The target is a winged helix-turn-helix domain-containing protein from Xanthomonadaceae, possibly just one domain of it, and the binder is a 118-residue nanobody.

Target sequence: MPRKHQTEKLLTALRQRPMTAAEIWRELSIARASARVYDLRAAGYDIRSQEITVRNQDGEPCRVARYSLGSAQQSLIPSHPGRGVITQ

Starting nanobody: QVQLQESGGGLVQAGGSLRLSCAGSGRTLSTLEVAWFRQAPGKEREFVSSIFFGSGYTVYRDSVKGRFTIARDNAANAVYLQMNSLKPEDTAVYYCAAFDYAAQDGYWGQGTQVTVSS

A model of the two together, with the target as the first chain:
Amino acid sequence: MPRKHQTEKLLTALRQRPMTAAEIWRELSIARASARVYDLRAAGYDIRSQEITVRNQDGEPCRVARYSLGSAQQSLIPSHPGRGVITQ
Amino acid sequence: QVQLQESGGGLVQAGGSLRLSCAGSGRTLSTLEVAWFRQAPGKEREFVSSIFFGSGYTVYRDSVKGRFTIARDNAANAVYLQMNSLKPEDTAVYYCAAFDYAAQDGYWGQGTQVTVSS
Repeated sequence: MPRKHQTEKLLTALRQRPMTAAEIWRELSIARASARVYDLRAAGYDIRSQEITVRNQDGEPCRVARYSLGSAQQSLIPSHPGRGVITQ
Repeated sequence: QVQLQESGGGLVQAGGSLRLSCAGSGRTLSTLEVAWFRQAPGKEREFVSSIFFGSGYTVYRDSVKGRFTIARDNAANAVYLQMNSLKPEDTAVYYCAAFDYAAQDGYWGQGTQVTVSS
């Protein structure tokens, strides 16, 4: 999958919800979330990252990075659909 | 860091079975989530199944539950995908993959072709 396609796919997904690196790998087939996050940050997007522990339903706890599109100061991520303006 | 080598692909009749193998080299798989993904012609690569190599916990996509079984062999540093009751819709290039939680990065194998004829 081309890098540009991966970057667009990741941005589209992060506009909907935060995602862990493992979810990005599993759901988006992107092996290196950190590299695509770097590309998005270089393009001016405010991508936040946090290490968290995620518990599987009946599995073991896993420590993963969680990425989100920031709503810092002037950034506004629409929580109620539609056509929000995203500032970077 | 880790290299993943797939094997076991081939041509099989619908209803048949195949066993895919993924051998890890360069390091132990013991701390990785190892998975199979597949990519059919003209489609996006998609998750099939995974196993947390250390704990043995498994995950399956809904469409393969009951037909596919993922398993590990610690001594061989390998993961297997037993595919039963194969359908033409299972035709794809199958990729072994791994995710390293410490590094927060994943790895891909080169892929093995599975073709299910009707």

The site centers on the target helix bearing A21, A22, W25 and R26 and the following loop, with S29, A31 and R32. The nanobody meets it with CDR1, CDR3 and its framework, which also reaches target H5 and K9.

Nothing here was measured: both the structures and the binding outcomes are predictions. Numbering runs sequentially along each chain, not by an antibody scheme. Mutations are always in the nanobody, and each candidate is compared with the parent, the best design so far.

Q: What does G106S do in CDR3?

A: It is predicted to be harmless, with no clear gain. Serine keeps glycine's backbone hydrogen bond to target A31 and adds another to that residue's backbone. Both it and nanobody W108 now touch target W25, yet these additions make little difference, and the parent stays.

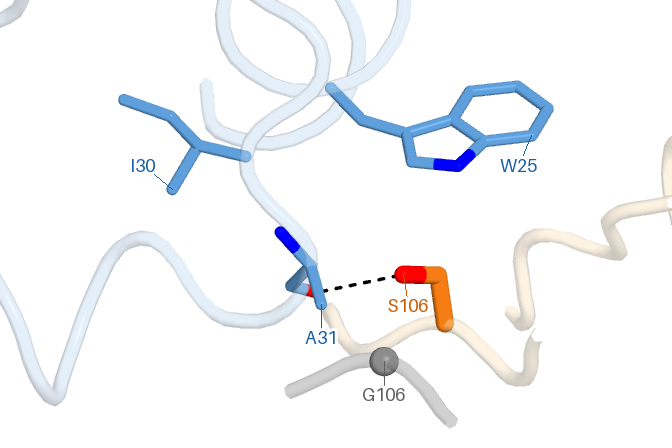
G106S beside target W25, I30 and A31, with the old side chain gray, the new one orange and target residues blue. The close-ups each come from a single predicted structure, whose polar contacts are dashed; a bond that most other predictions lack is treated as absent in the text.

Q: How does F99S, also in CDR3, fare?

A: It is predicted to destabilize the complex severely. Phenylalanine lies against target A21, A22 and W25, whereas serine ends up by target I77, with the nanobody bound differently. The large ring probably anchors the nanobody on this nonpolar helix face.

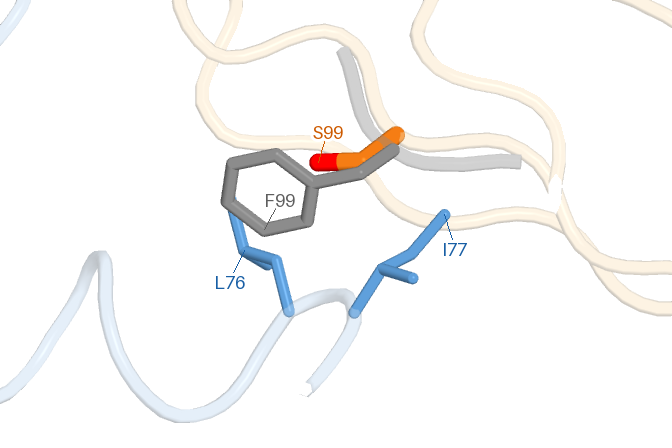
F99S near target L76 and I77, with the old binder laid onto the new pose.

Q: What happens with E33D in CDR1?

A: The prediction is that it is very harmful. Glutamate touches target W25 and forms a salt bridge with target R26. Aspartate keeps only the W25 contact, and nanobody Q104 loses touch with target A21. The charge is unchanged, but the side chain is one carbon shorter and apparently cannot reach.

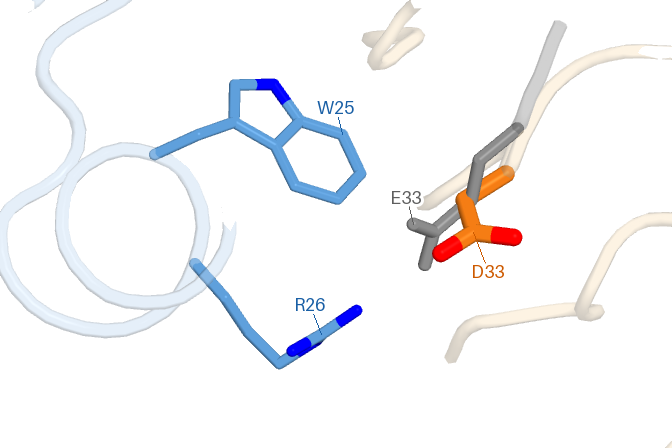
E33D with target W25 and R26.

Q: What about A35P+Y57L, in CDR1 and CDR2?

A: This pair is predicted to be very harmful, leaving no reliable binding arrangement. The alanine rests against target W25, while the tyrosine has no consistent partner. Proline could distort the backbone next to W25, but the mutations' effects cannot be separated.

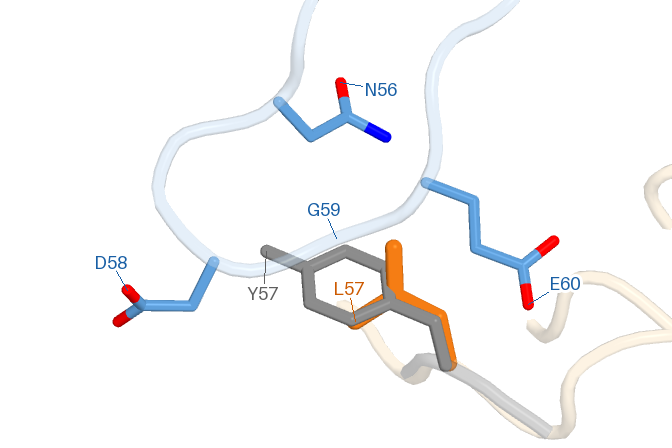
Y57L laid onto the parent's pose, near target N56, D58, G59 and E60.

Q: What comes of Y101R in CDR3?

A: Here the change is predicted to be harmless, and the parent stays. Tyrosine touches target A22, C62 and V64; arginine meets target N56 instead, and nanobody Q104 loses its hydrogen bond to the target A65 backbone. The new contact may offset those losses.

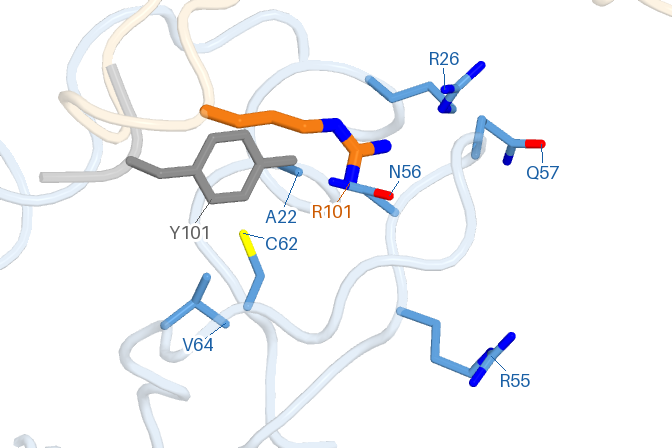
Y101R among target A22, R26, N56, C62 and V64.

Q: How does F53W+G106S, in CDR2 and CDR3, compare?

A: The pair is predicted to stabilize the complex, and it becomes the parent. S106 again touches target W25 and hydrogen-bonds to the target A31 backbone. Nanobody W108 gains contact with W25, while Q104 loses its bond to target A65.

Since G106S alone was neutral, F53W seems to contribute, by itself or with the serine. The contacts do not show how, as neither ring at 53 steadily touches the target.

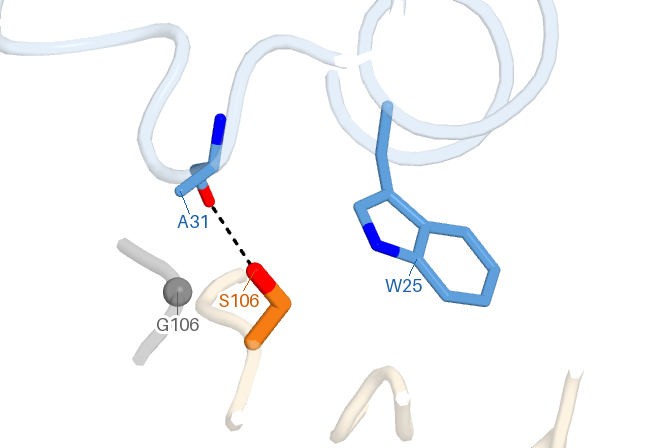
G106S beside target W25 and A31.

Q: What does Y101R do in this parent?

A: Now it is predicted to be very harmful, and no dependable pose emerges. In this parent, the tyrosine touches target A22 and hydrogen-bonds to target R26. Arginine would presumably replace that bond with charge repulsion. A mutation tolerated in one parent need not be tolerated in another.

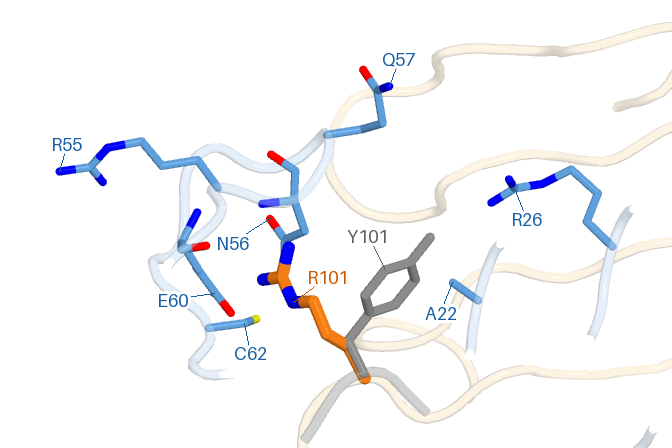
Y101R laid onto the parent's pose, near target A22, R26, N56 and C62.

Q: What is the effect of E33D+D105Y, in CDR1 and CDR3?

A: Together they are predicted to destabilize the complex greatly, and its arrangement becomes uncertain. In the parent, E33 forms a salt bridge with target R26, as D105 does with target R32. Shortening one acid and removing the other threatens both. E33D was already damaging in the starting design, so the tyrosine's share is unknown.

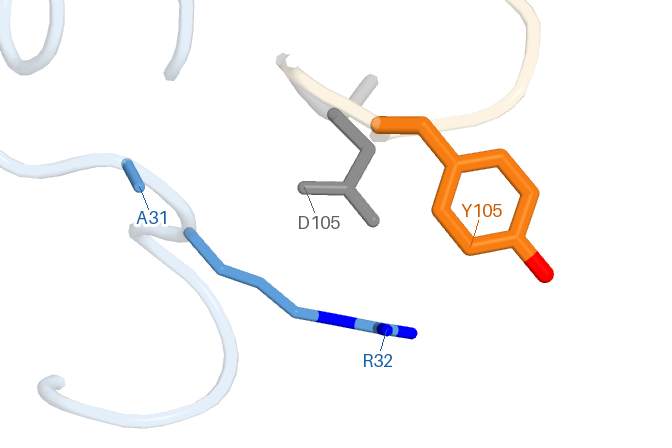
D105Y laid onto the parent's pose, beside target A31 and R32.

Q: How does Y57Q+S106V, in CDR2 and CDR3, turn out?

A: This candidate is predicted to be highly harmful and yields no trustworthy pose. Nanobody Y57 lies against target Q57 in this parent, and S106 sits by target W25 and A31. Glutamine gives up the ring, while valine is branched and has no hydroxyl to offer the A31 backbone. Either change could be responsible.

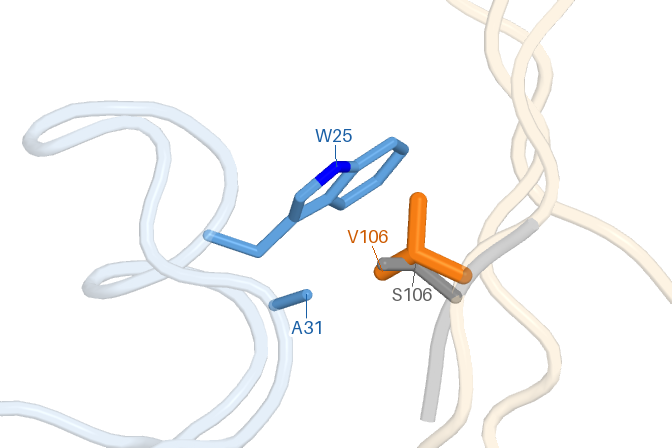
S106V with target W25 and A31.

Q: And E33D alone, in the current parent?

A: Again it is predicted to destabilize the complex severely, this time without a credible pose. The result in both parents supports the idea that position 33 needs glutamate's length to pair with target R26.

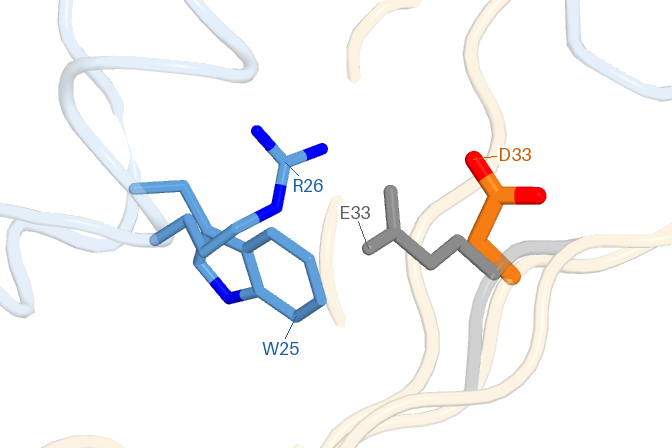
E33D laid onto the parent's pose, with target W25 and R26.

Q: What does A103S do in CDR3?

A: It is predicted to be harmless. Neither alanine nor serine keeps a contact with the target, which probably explains the tolerance. Neighboring Q104 regains its hydrogen bond to the target A65 backbone, with no clear benefit, so the mutation is not kept.

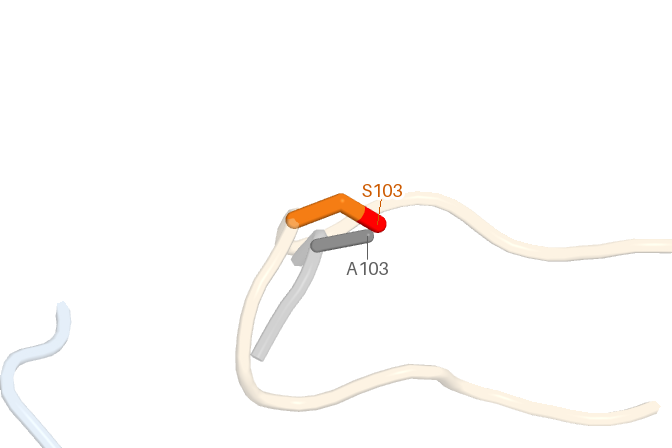
A103S, with no target residue close enough to draw.

Q: What follows from D105S in CDR3?

A: This mutation is predicted to be harmful, though less drastically than the earlier losses. Aspartate lies along target R32 and forms a salt bridge with it. Serine holds no lasting contact, and nanobody Q104 slips off target A21. A neutral hydroxyl seems a poor substitute for an acid facing arginine.

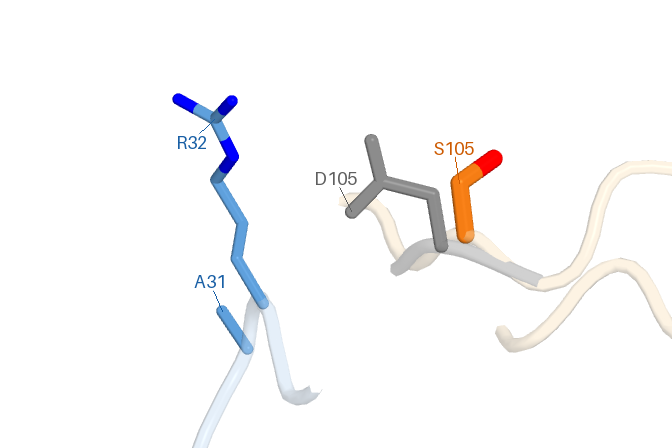
D105S beside target A31 and R32.

Q: How does G54D fare in CDR2?

A: The change is predicted to be harmless, and the parent stays. Glycine only grazes target D58. Aspartate makes fuller contact but brings its negative charge close to target D58 and E60, so packing and repulsion may roughly cancel.

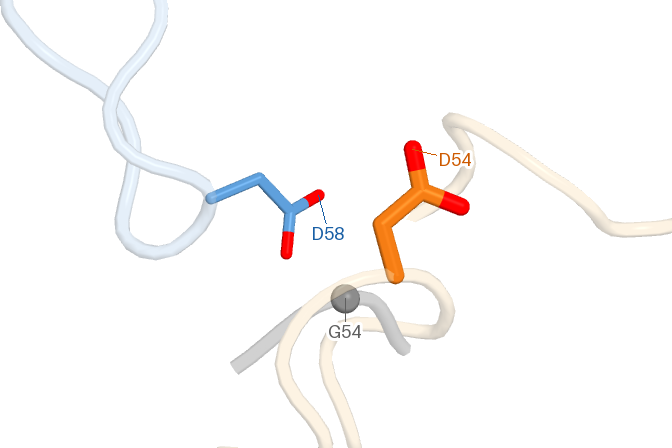
G54D next to target D58.

Q: What about F52R+G54D, both in CDR2?

A: The combination is predicted to destabilize the complex strongly. Where phenylalanine rested on target Q57, arginine only brushes target R55, N56 and Q57, and D54 now meets Q57. Nanobody S55 loses its backbone hydrogen bond to target D58, and nanobody Y57 leaves target Q57. G54D alone was tolerated, so the cause may be the arginine or the pairing.

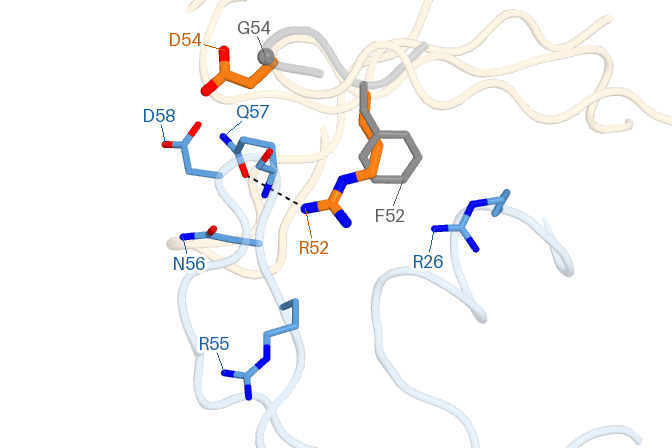
F52R+G54D near target R26, R55, N56, Q57 and D58.

Q: What happens with S106L in CDR3?

A: It is predicted to be very harmful, with no convincing placement of the nanobody. Serine fits against target W25 and hydrogen-bonds to the target A31 backbone. Glycine also works here without a hydroxyl, so leucine's bulk is the likelier problem. Crowding would fit the valine-containing candidate too.

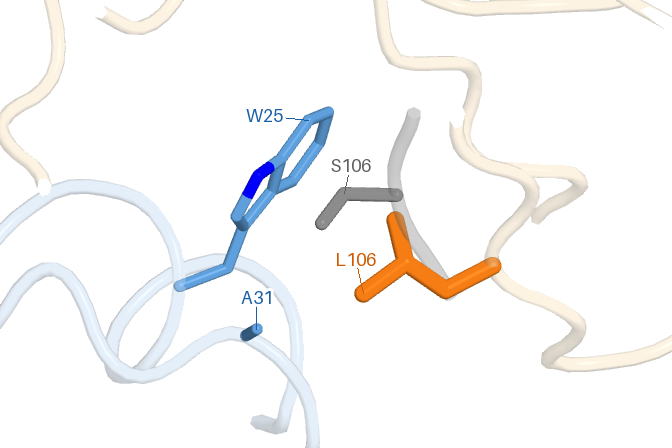
S106L with target W25 and A31.

Q: How does G54W+S55Y in CDR2 compare?

A: A large destabilization of the complex is predicted. Tryptophan reaches target N56 and Q57, but tyrosine only skims Q57 and loses serine's hydrogen bonds to target D58. Nanobody F52 and Y57 also part from target Q57. The added bulk may push the loops out of alignment, though neither mutation can be singled out.

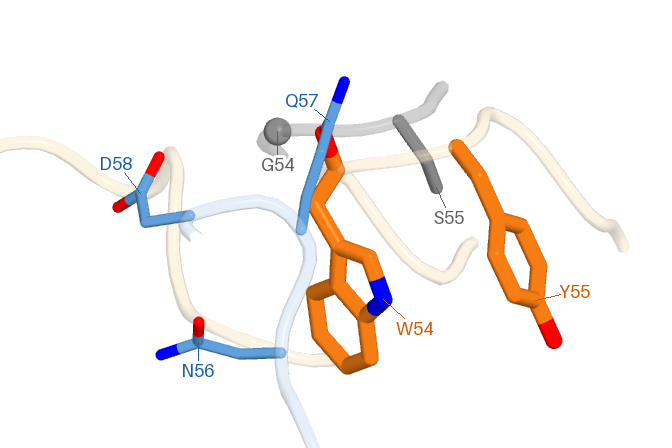
G54W+S55Y beside target N56, Q57 and D58.

Q: What does A35S do in CDR1?

A: It is predicted to be helpful, and the candidate becomes the parent. Serine touches target W25 just as alanine does, so the visible changes lie elsewhere. Nanobody G54 and S55 gain backbone-to-backbone hydrogen bonds with target Q57, and Y101 reaches target V54. In exchange, S55 loses its backbone bond to target D58, and nanobody Y57 leaves target Q57. A subtle shift may seat CDR2 better.

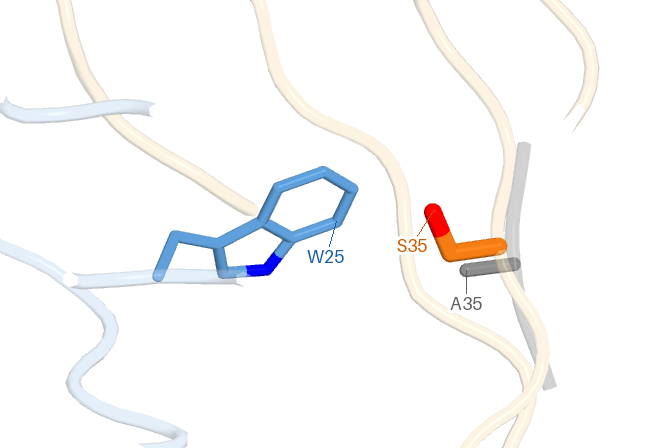
A35S against target W25.

Q: What does F52R do in CDR2 of this parent?

A: It is predicted to stabilize the complex, and it is kept. Like phenylalanine, arginine lies against target Q57, but it also places a positive charge near target R26, so the contacts do not explain the gain. Its earlier poor showing came with D54 and without S35, which suggests that its surroundings matter.

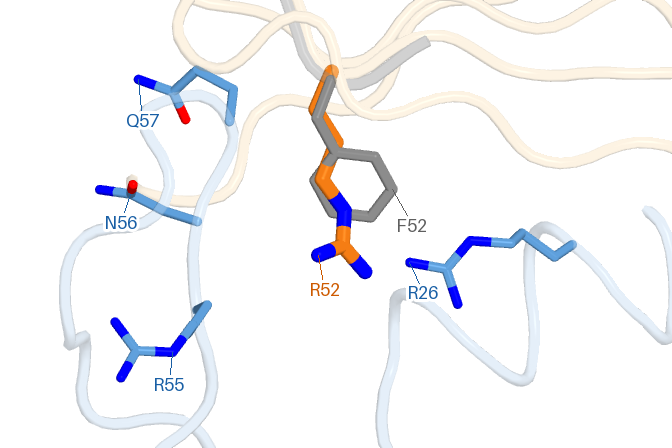
F52R among target R26, R55, N56 and Q57.

The best design overall carries A35S+F52R+F53W+G106S. It is predicted to bind far better than the starting nanobody, and its interface is modelled with confidence.

Final nanobody: QVQLQESGGGLVQAGGSLRLSCAGSGRTLSTLEVSWFRQAPGKEREFVSSIRWGSGYTVYRDSVKGRFTIARDNAANAVYLQMNSLKPEDTAVYYCAAFDYAAQDSYWGQGTQVTVSS

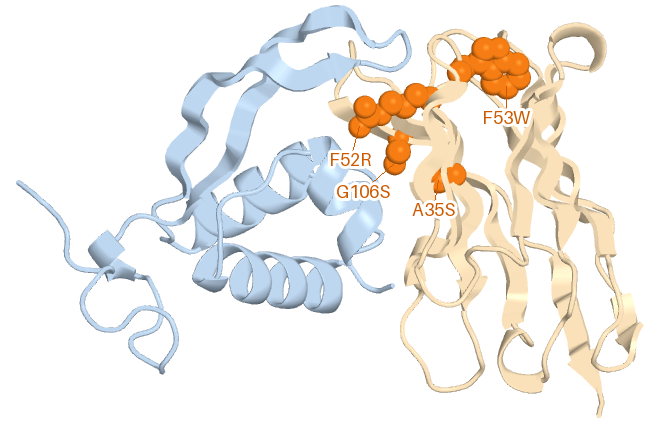
The final complex, with the target pale blue, the nanobody pale orange and side chains that differ from the start as orange spheres.

The predictions favor a binder that surrounds target W25, with aromatic F99 covering the helix face and small residues at 35 and 106, serine in the best design. Framework F37 and W108 complete this cover, and E44 pairs with target K9, although these positions were never varied.

For the target's arginines, the predictions favor glutamate at 33 to reach R26, tyrosine at 101 to hydrogen-bond with it, and aspartate at 105 beside R32. At the target's Q57 loop, they favor compact G54 and S55 making backbone hydrogen bonds, with R52 and W53 alongside for reasons that remain unclear.

They argue against shortening E33, stripping the ring from 99, neutralizing 105, putting a bulky residue at 106, or enlarging 54 and 55 together. Arginine at 52 or 101 depends on context and needs checking in each new parent.